User: A tyrosine just ahead of a strand marks this site on UDP-N-acetylglucosamine kinase, the target of an 80-residue minibinder.

Target: MKNKGYEVQLALIATKPELSYLSTLIRYEELYILNPNQARATPKEHHDFIVNHLVDNTRQLEELAIFERIQIYQRDRSCVYDSKENTTSAAEVLQEYLFGKWSKVEEEMLKSGEERLKDLTNRNGC

Starting binder: QKQLKFLIIILFPEEFPEDEKDYPEDGYYLLNIILDSGSPRDQRIVRRFKRKARKYYKKGELTPNIFISLVKELVKEIME

Backbone model:
């Protein structure tokens, strides 16, 4: 759909939910160090709500055929799916990256992040 | 040379935009939208969409059907 000079695109950031939730916890603790009164935690139920609908929402959006391009990125901004280069479903690729097998790098990120969170929590007196 | 303009809807943006000063009080962004060189009219349409989506989300009523309907409305209004 290309009217009024806009190319309309859909983008998804595909991070394992456990890593994404951990990042929200680390971020809360880091903000707490800077300003305890402004630090806000992401409720787990909010995070889970987003995750639980993401693949289905992506599938339905893909089926609308209103996007000139659909891309999936990892957190490091690497592109793992581009609808102009792939014939597979974006929703299926997203499901694989969110809920599929963990890479060694992802496992190391989880372990490192859990250690970071533990250190931050101890420092902040939790 | 005429540059292409983009309307980019970003789902699950776990990290905030380059301006990390925009922390929502309730935590994490549900979505983000990049509107390249949008007119004031188009910017208002995007803001209205974001407010609607967040309102449904906080009520626990942002079902796939409603979310898809809101996205269709956004694209239709921007492209008219």

How do they meet?

Reply: The binder's first strand pairs with the target's, while its loops and helices cover neighbouring helices. All structures and binding effects here are computed, not measured. Each mutant alters the binder and is compared with the baseline, the best design so far.

User: Do p.Phe12Arg and p.Glu14Gln together improve binding?

Reply: No, predicted binding is on a par, so the baseline stays. Loop residue Phe12 nestles against target Ser20, Ile50, Val51 and Leu54, whereas arginine rests on target Ile13. Gln14 gives up glutamate's hydrogen bond to target Thr15 and salt bridge to Arg75. New contacts, including binder Glu15 bonding to target Thr15, may compensate.

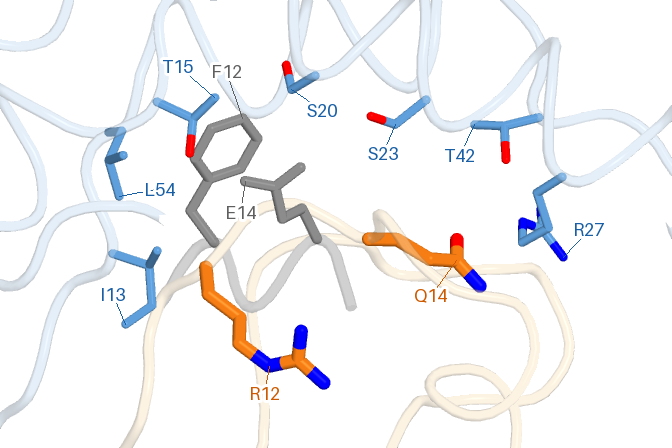
Substitutions p.Phe12Arg and p.Glu14Gln near target Ile13, Thr15 and Ser20, with old side chains gray, new ones orange and target residues blue. In every panel, a dashed line is a polar contact in that particular model; some don't hold up in repeat predictions, and the text doesn't count them.

User: What happens with p.Ile9Ser and p.Asp42Leu?

Reply: Predicted binding gets far weaker, with no reliable pose. Strand residue Ile9 lies against target Leu10, and Asp42, in the first helix, bonds to target Lys4 and Tyr6. Serine offers less hydrophobic surface and leucine cannot form those bonds, so either could be responsible.

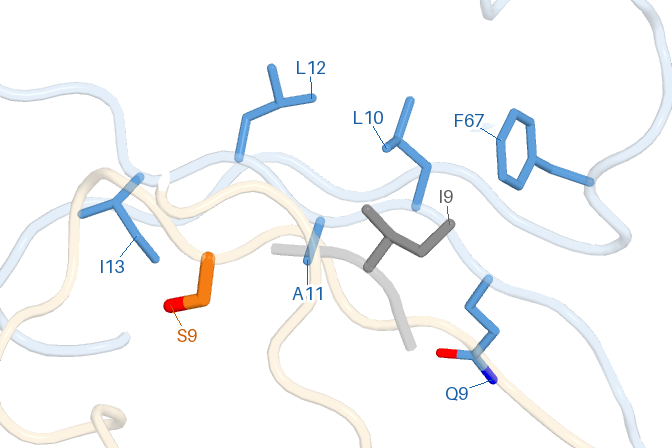
Substitution p.Ile9Ser, laid onto the earlier pose, near target Gln9, Leu10 and Ala11.

User: Are p.Phe6Tyr and p.Tyr23Trp bad news?

Reply: No, predicted binding rises, and this mutant becomes the baseline. On the binder's strand, tyrosine touches target Glu7 and Gln9 just as phenylalanine does. Neither residue at loop position 23 makes lasting target contact. The contacts don't explain the gain, and neither substitution can claim it alone.

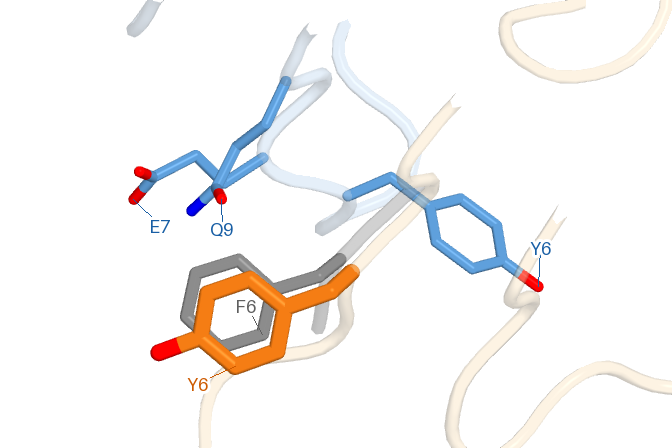
Substitution p.Phe6Tyr beside target Tyr6, Glu7 and Gln9.

User: With p.Leu35Ile, would the binder hold on more firmly?

Reply: No, less firmly, the model predicts. Both side chains reach target Tyr6 from the binder's second strand, but binder Phe12 loses target Ser20, Ile50 and Val51. Branching nearer the backbone may subtly change how the binder sits.

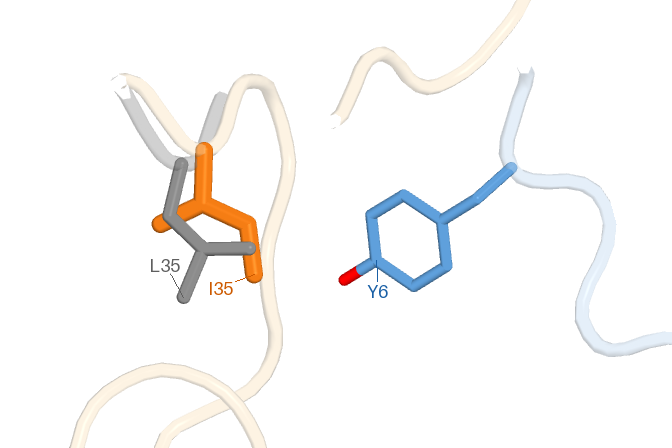
Substitution p.Leu35Ile beside target Tyr6.

User: True or false: p.Ile68Met with p.Val75Ala boosts affinity.

Reply: False; predicted affinity falls steeply, and no convincing pose emerges. Both sit in the second helix, Ile68 against target Asn57, Gln60, Leu61 and Leu64, and Val75 against target Val8 and Ile66. Flexible methionine may fit poorly, or alanine may leave a gap.

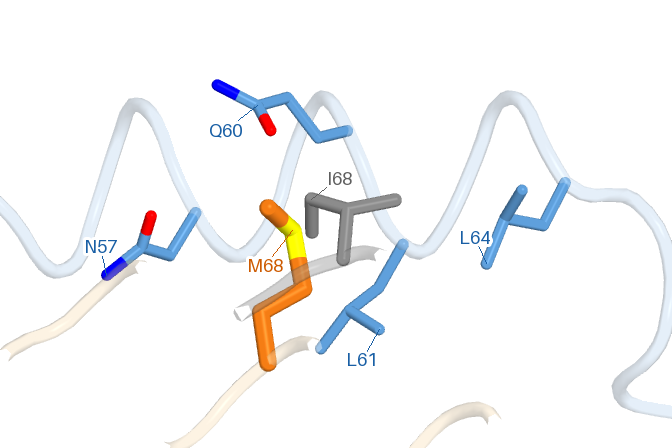
Substitution p.Ile68Met with target Asn57, Gln60, Leu61 and Leu64.

User: Does p.Ile68Thr tighten or loosen the complex?

Reply: It tightens the modelled complex and becomes the baseline. Threonine gives up target Asn57 but still meets Leu61 and Leu64, and it hydrogen-bonds to target Gln60, as binder Asn65 now does too. A hydroxyl beside a methyl seems to suit this half-polar, half-greasy patch.

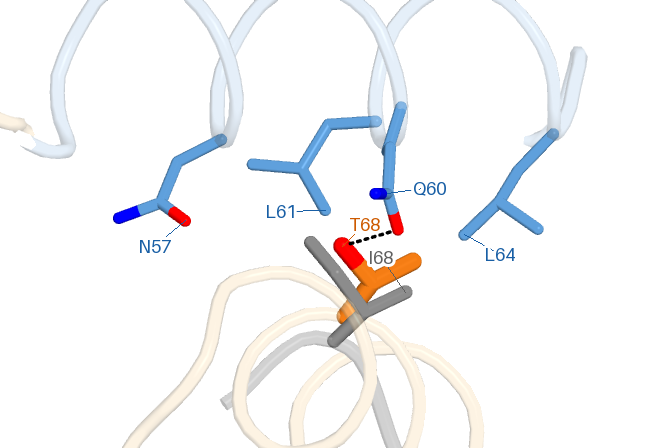
Substitution p.Ile68Thr among target Asn57, Gln60, Leu61 and Leu64.

User: Is binding improved by p.Pro13Ser with p.Glu14Phe?

Reply: No, predicted binding declines. Proline and serine both merely graze the target from this loop. Phe14 reaches target Ser20 and Ile50 but forfeits glutamate's bonds to target Thr15 and Arg75. Since the earlier Gln14 mutant loses those without a net penalty, the ring's bulk or a floppier loop may matter too.

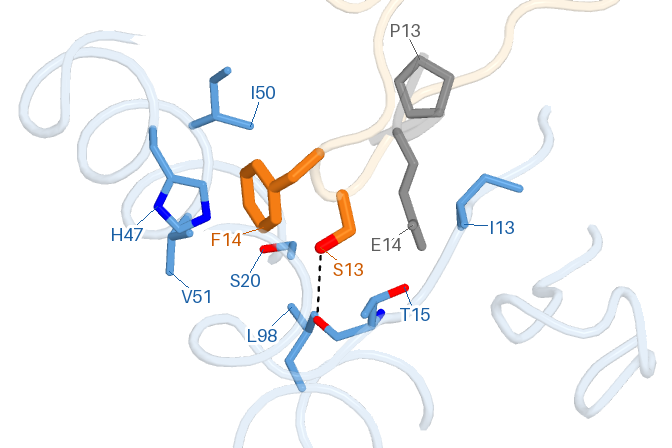
Substitutions p.Pro13Ser and p.Glu14Phe near target Ile13, Thr15, Ser20 and Ile50.

User: What does p.Phe67Ala do?

Reply: Binding is predicted to weaken sharply. Phe67, in the second helix, leans on target Asn57, which alanine hardly reaches. The binder shifts, and its Leu11 loses a backbone bond to target Ile13. The ring probably props the helix in place.

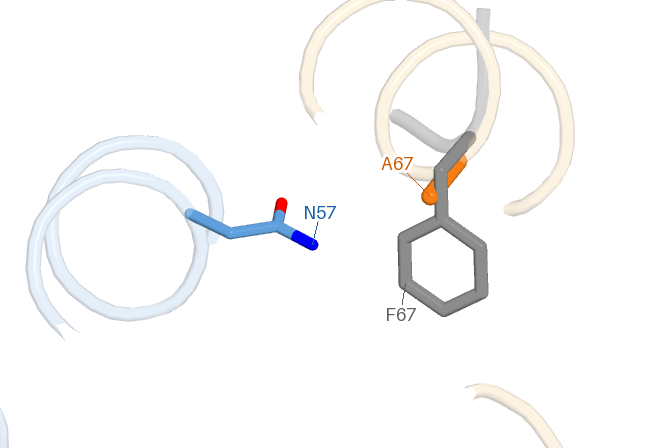
Substitution p.Phe67Ala near target Asn57, with the old binder laid onto the new pose.

User: Is p.Leu62Val bad for binding?

Reply: Yes, predicted binding suffers. Leu62, in the loop between the helices, rests on target Phe49. Valine is also hydrophobic but only brushes that ring, so reach appears to count.

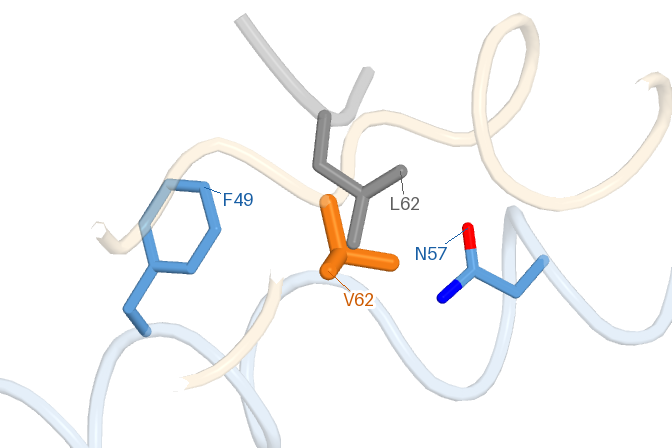
Substitution p.Leu62Val near target Phe49 and Asn57.

User: Would p.Leu35Arg give a firmer hold?

Reply: No, the predicted hold is far less firm. Arginine abandons leucine's contact with target Tyr6, and binder Phe12 slips off target Ser20 and Val51. Given isoleucine's result, this position seems to need leucine's shape as well as its hydrophobicity.

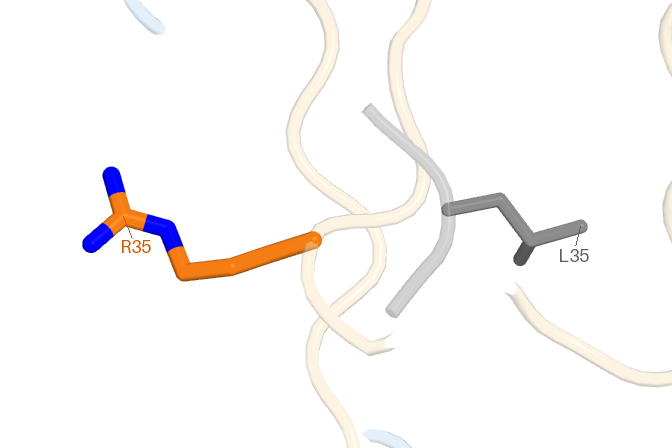
Substitution p.Leu35Arg, with the old binder laid onto the new pose and no target residue close enough to draw.

User: True or false: p.Phe16Glu with p.Met79Asn raises affinity.

Reply: True, predicted affinity goes up, giving a new baseline. In this pose, both old side chains only skim the target. Glu16, in a loop, forms a salt bridge with target Arg27. Asn79, ending the second helix, touches target Tyr6 and hydrogen-bonds to its backbone. Both swap loose hydrophobic contact for polar pairing, though their shares are unknown.

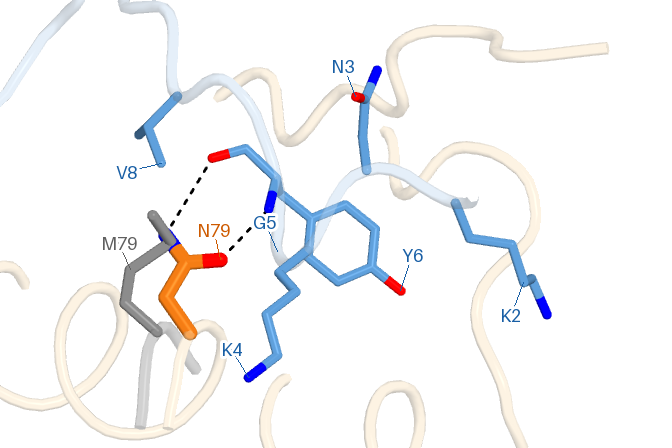
Substitution p.Met79Asn near target Lys4, Gly5, Tyr6 and Val8.

User: Do p.Leu11Gly and p.Pro17Phe tighten or loosen things?

Reply: They greatly loosen the modelled complex. Strand residue Leu11 fits against target Leu10, Leu12 and Leu54, with backbone bonds to target Ala11 and Ile13. With glycine these vanish and the binder moves. Loop position 17 has no steady target contact either way, making flexible glycine the likelier cause.

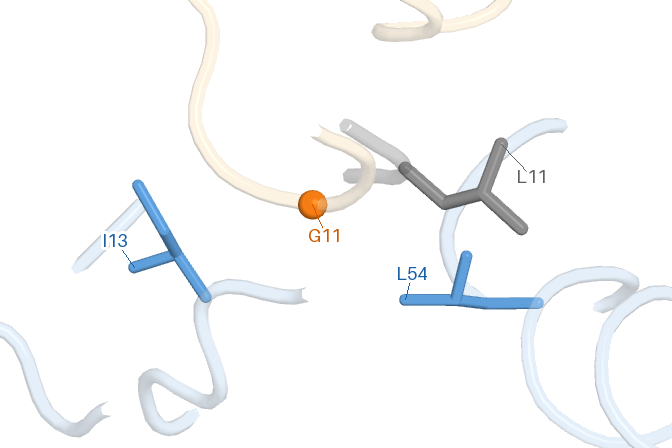
Substitution p.Leu11Gly near target Ile13 and Leu54, with the old binder laid onto the new pose.

User: Does p.Ile9Phe with p.Ile78Phe bind better?

Reply: No, predicted binding declines greatly, and the pose changes. Phe9 keeps a backbone bond to target Ala11 but loses the one to Gln9 and the packing on Leu10. In the second helix, Phe78 still meets target Tyr6, as isoleucine does. Either ring may crowd the interface.

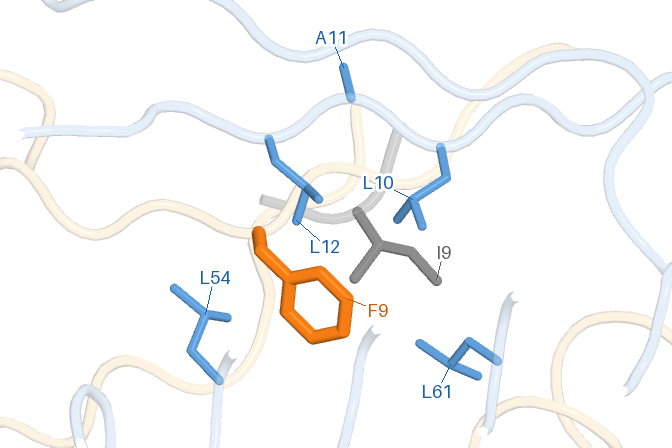
Substitution p.Ile9Phe near target Leu10, Ala11 and Leu12, with the old binder laid onto the new pose.

User: What happens with p.Asn65Asp?

Reply: Nothing really; predicted binding is roughly unchanged. Both residues hydrogen-bond to target Gln60 from the second helix, and the added charge brings no evident benefit.

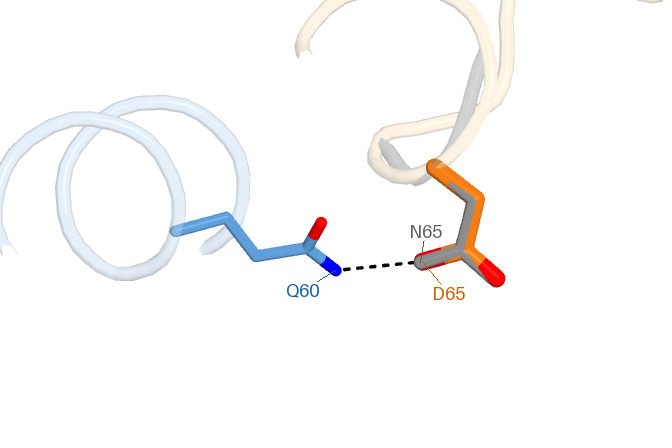
Substitution p.Asn65Asp beside target Gln60.

User: Is p.Tyr57Leu bad news?

Reply: No, the prediction is neutral. In the first helix, leucine keeps tyrosine's contacts with target Phe49 and Ile50. It loses target His46, which binder Tyr28 picks up, so a ring seems optional here.

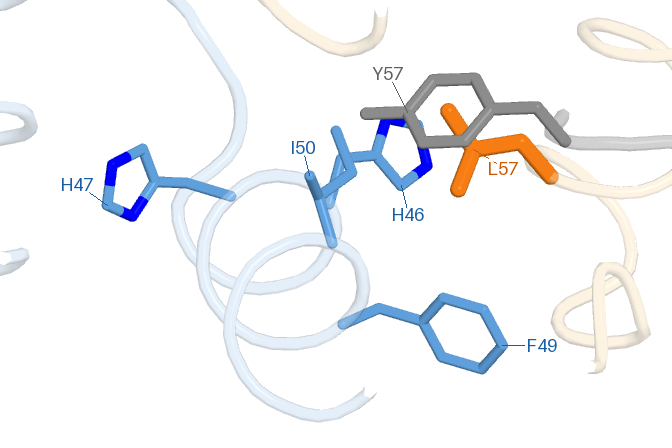
Substitution p.Tyr57Leu near target His46, Phe49 and Ile50.

User: Would p.Leu4Lys with p.Pro17Phe hold more firmly?

Reply: No, the predicted hold is about as firm as before. Near the binder's N-terminus, lysine replaces a glancing contact with a salt bridge to target Glu7, perhaps too exposed to add much. Phe17 again finds no lasting partner, and its tolerance here further implicates Gly11 in the earlier loss.

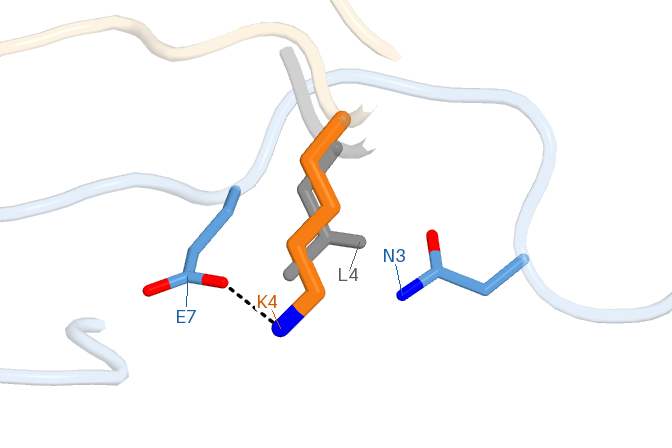
Substitution p.Leu4Lys near target Asn3 and Glu7.

User: Which design comes out best?

Reply: The one carrying p.Phe6Tyr, p.Phe16Glu, p.Tyr23Trp, p.Ile68Thr and p.Met79Asn. It is predicted to bind far better than the start, with a confidently modelled interface.

Final binder: QKQLKYLIIILFPEEEPEDEKDWPEDGYYLLNIILDSGSPRDQRIVRRFKRKARKYYKKGELTPNIFTSLVKELVKEINE

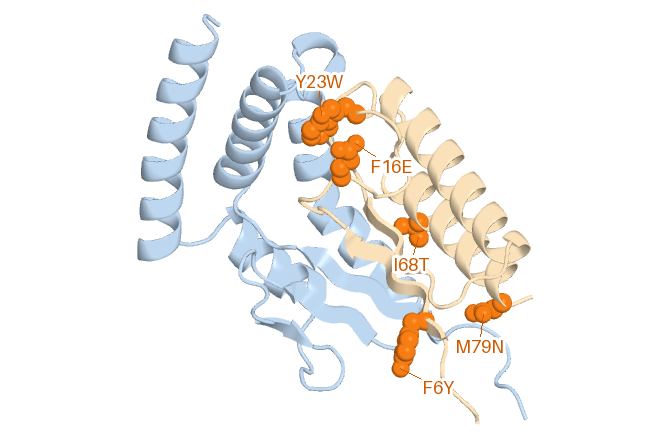
The final complex, with the target pale blue, the binder pale orange and changed side chains as orange spheres.

User: What does this target want from a binder?

Reply: The predictions favor a strand paired with target Glu7 through Ile13, carrying branched hydrophobic residues at binder positions 9 and 11. Around it, they favor binder Leu35 on target Tyr6, Leu62 on target Phe49 and bulky Phe67 against target Asn57 and Leu61.

Polar groups look useful where they have partners: binder Thr68 with target Gln60 and, as a pair, Glu16 with target Arg27 and Asn79 with the target Tyr6 backbone. Binder positions 4, 17, 57 and 65 tolerate the changes tried.

The predictions argue against shrinking binder residue 62 or 67 and against isoleucine or arginine at 35. Less certainly, since these come in pairs, they disfavor glycine at 11, serine or phenylalanine at 9, and the combinations Ser13 with Phe14 and Met68 with Ala75.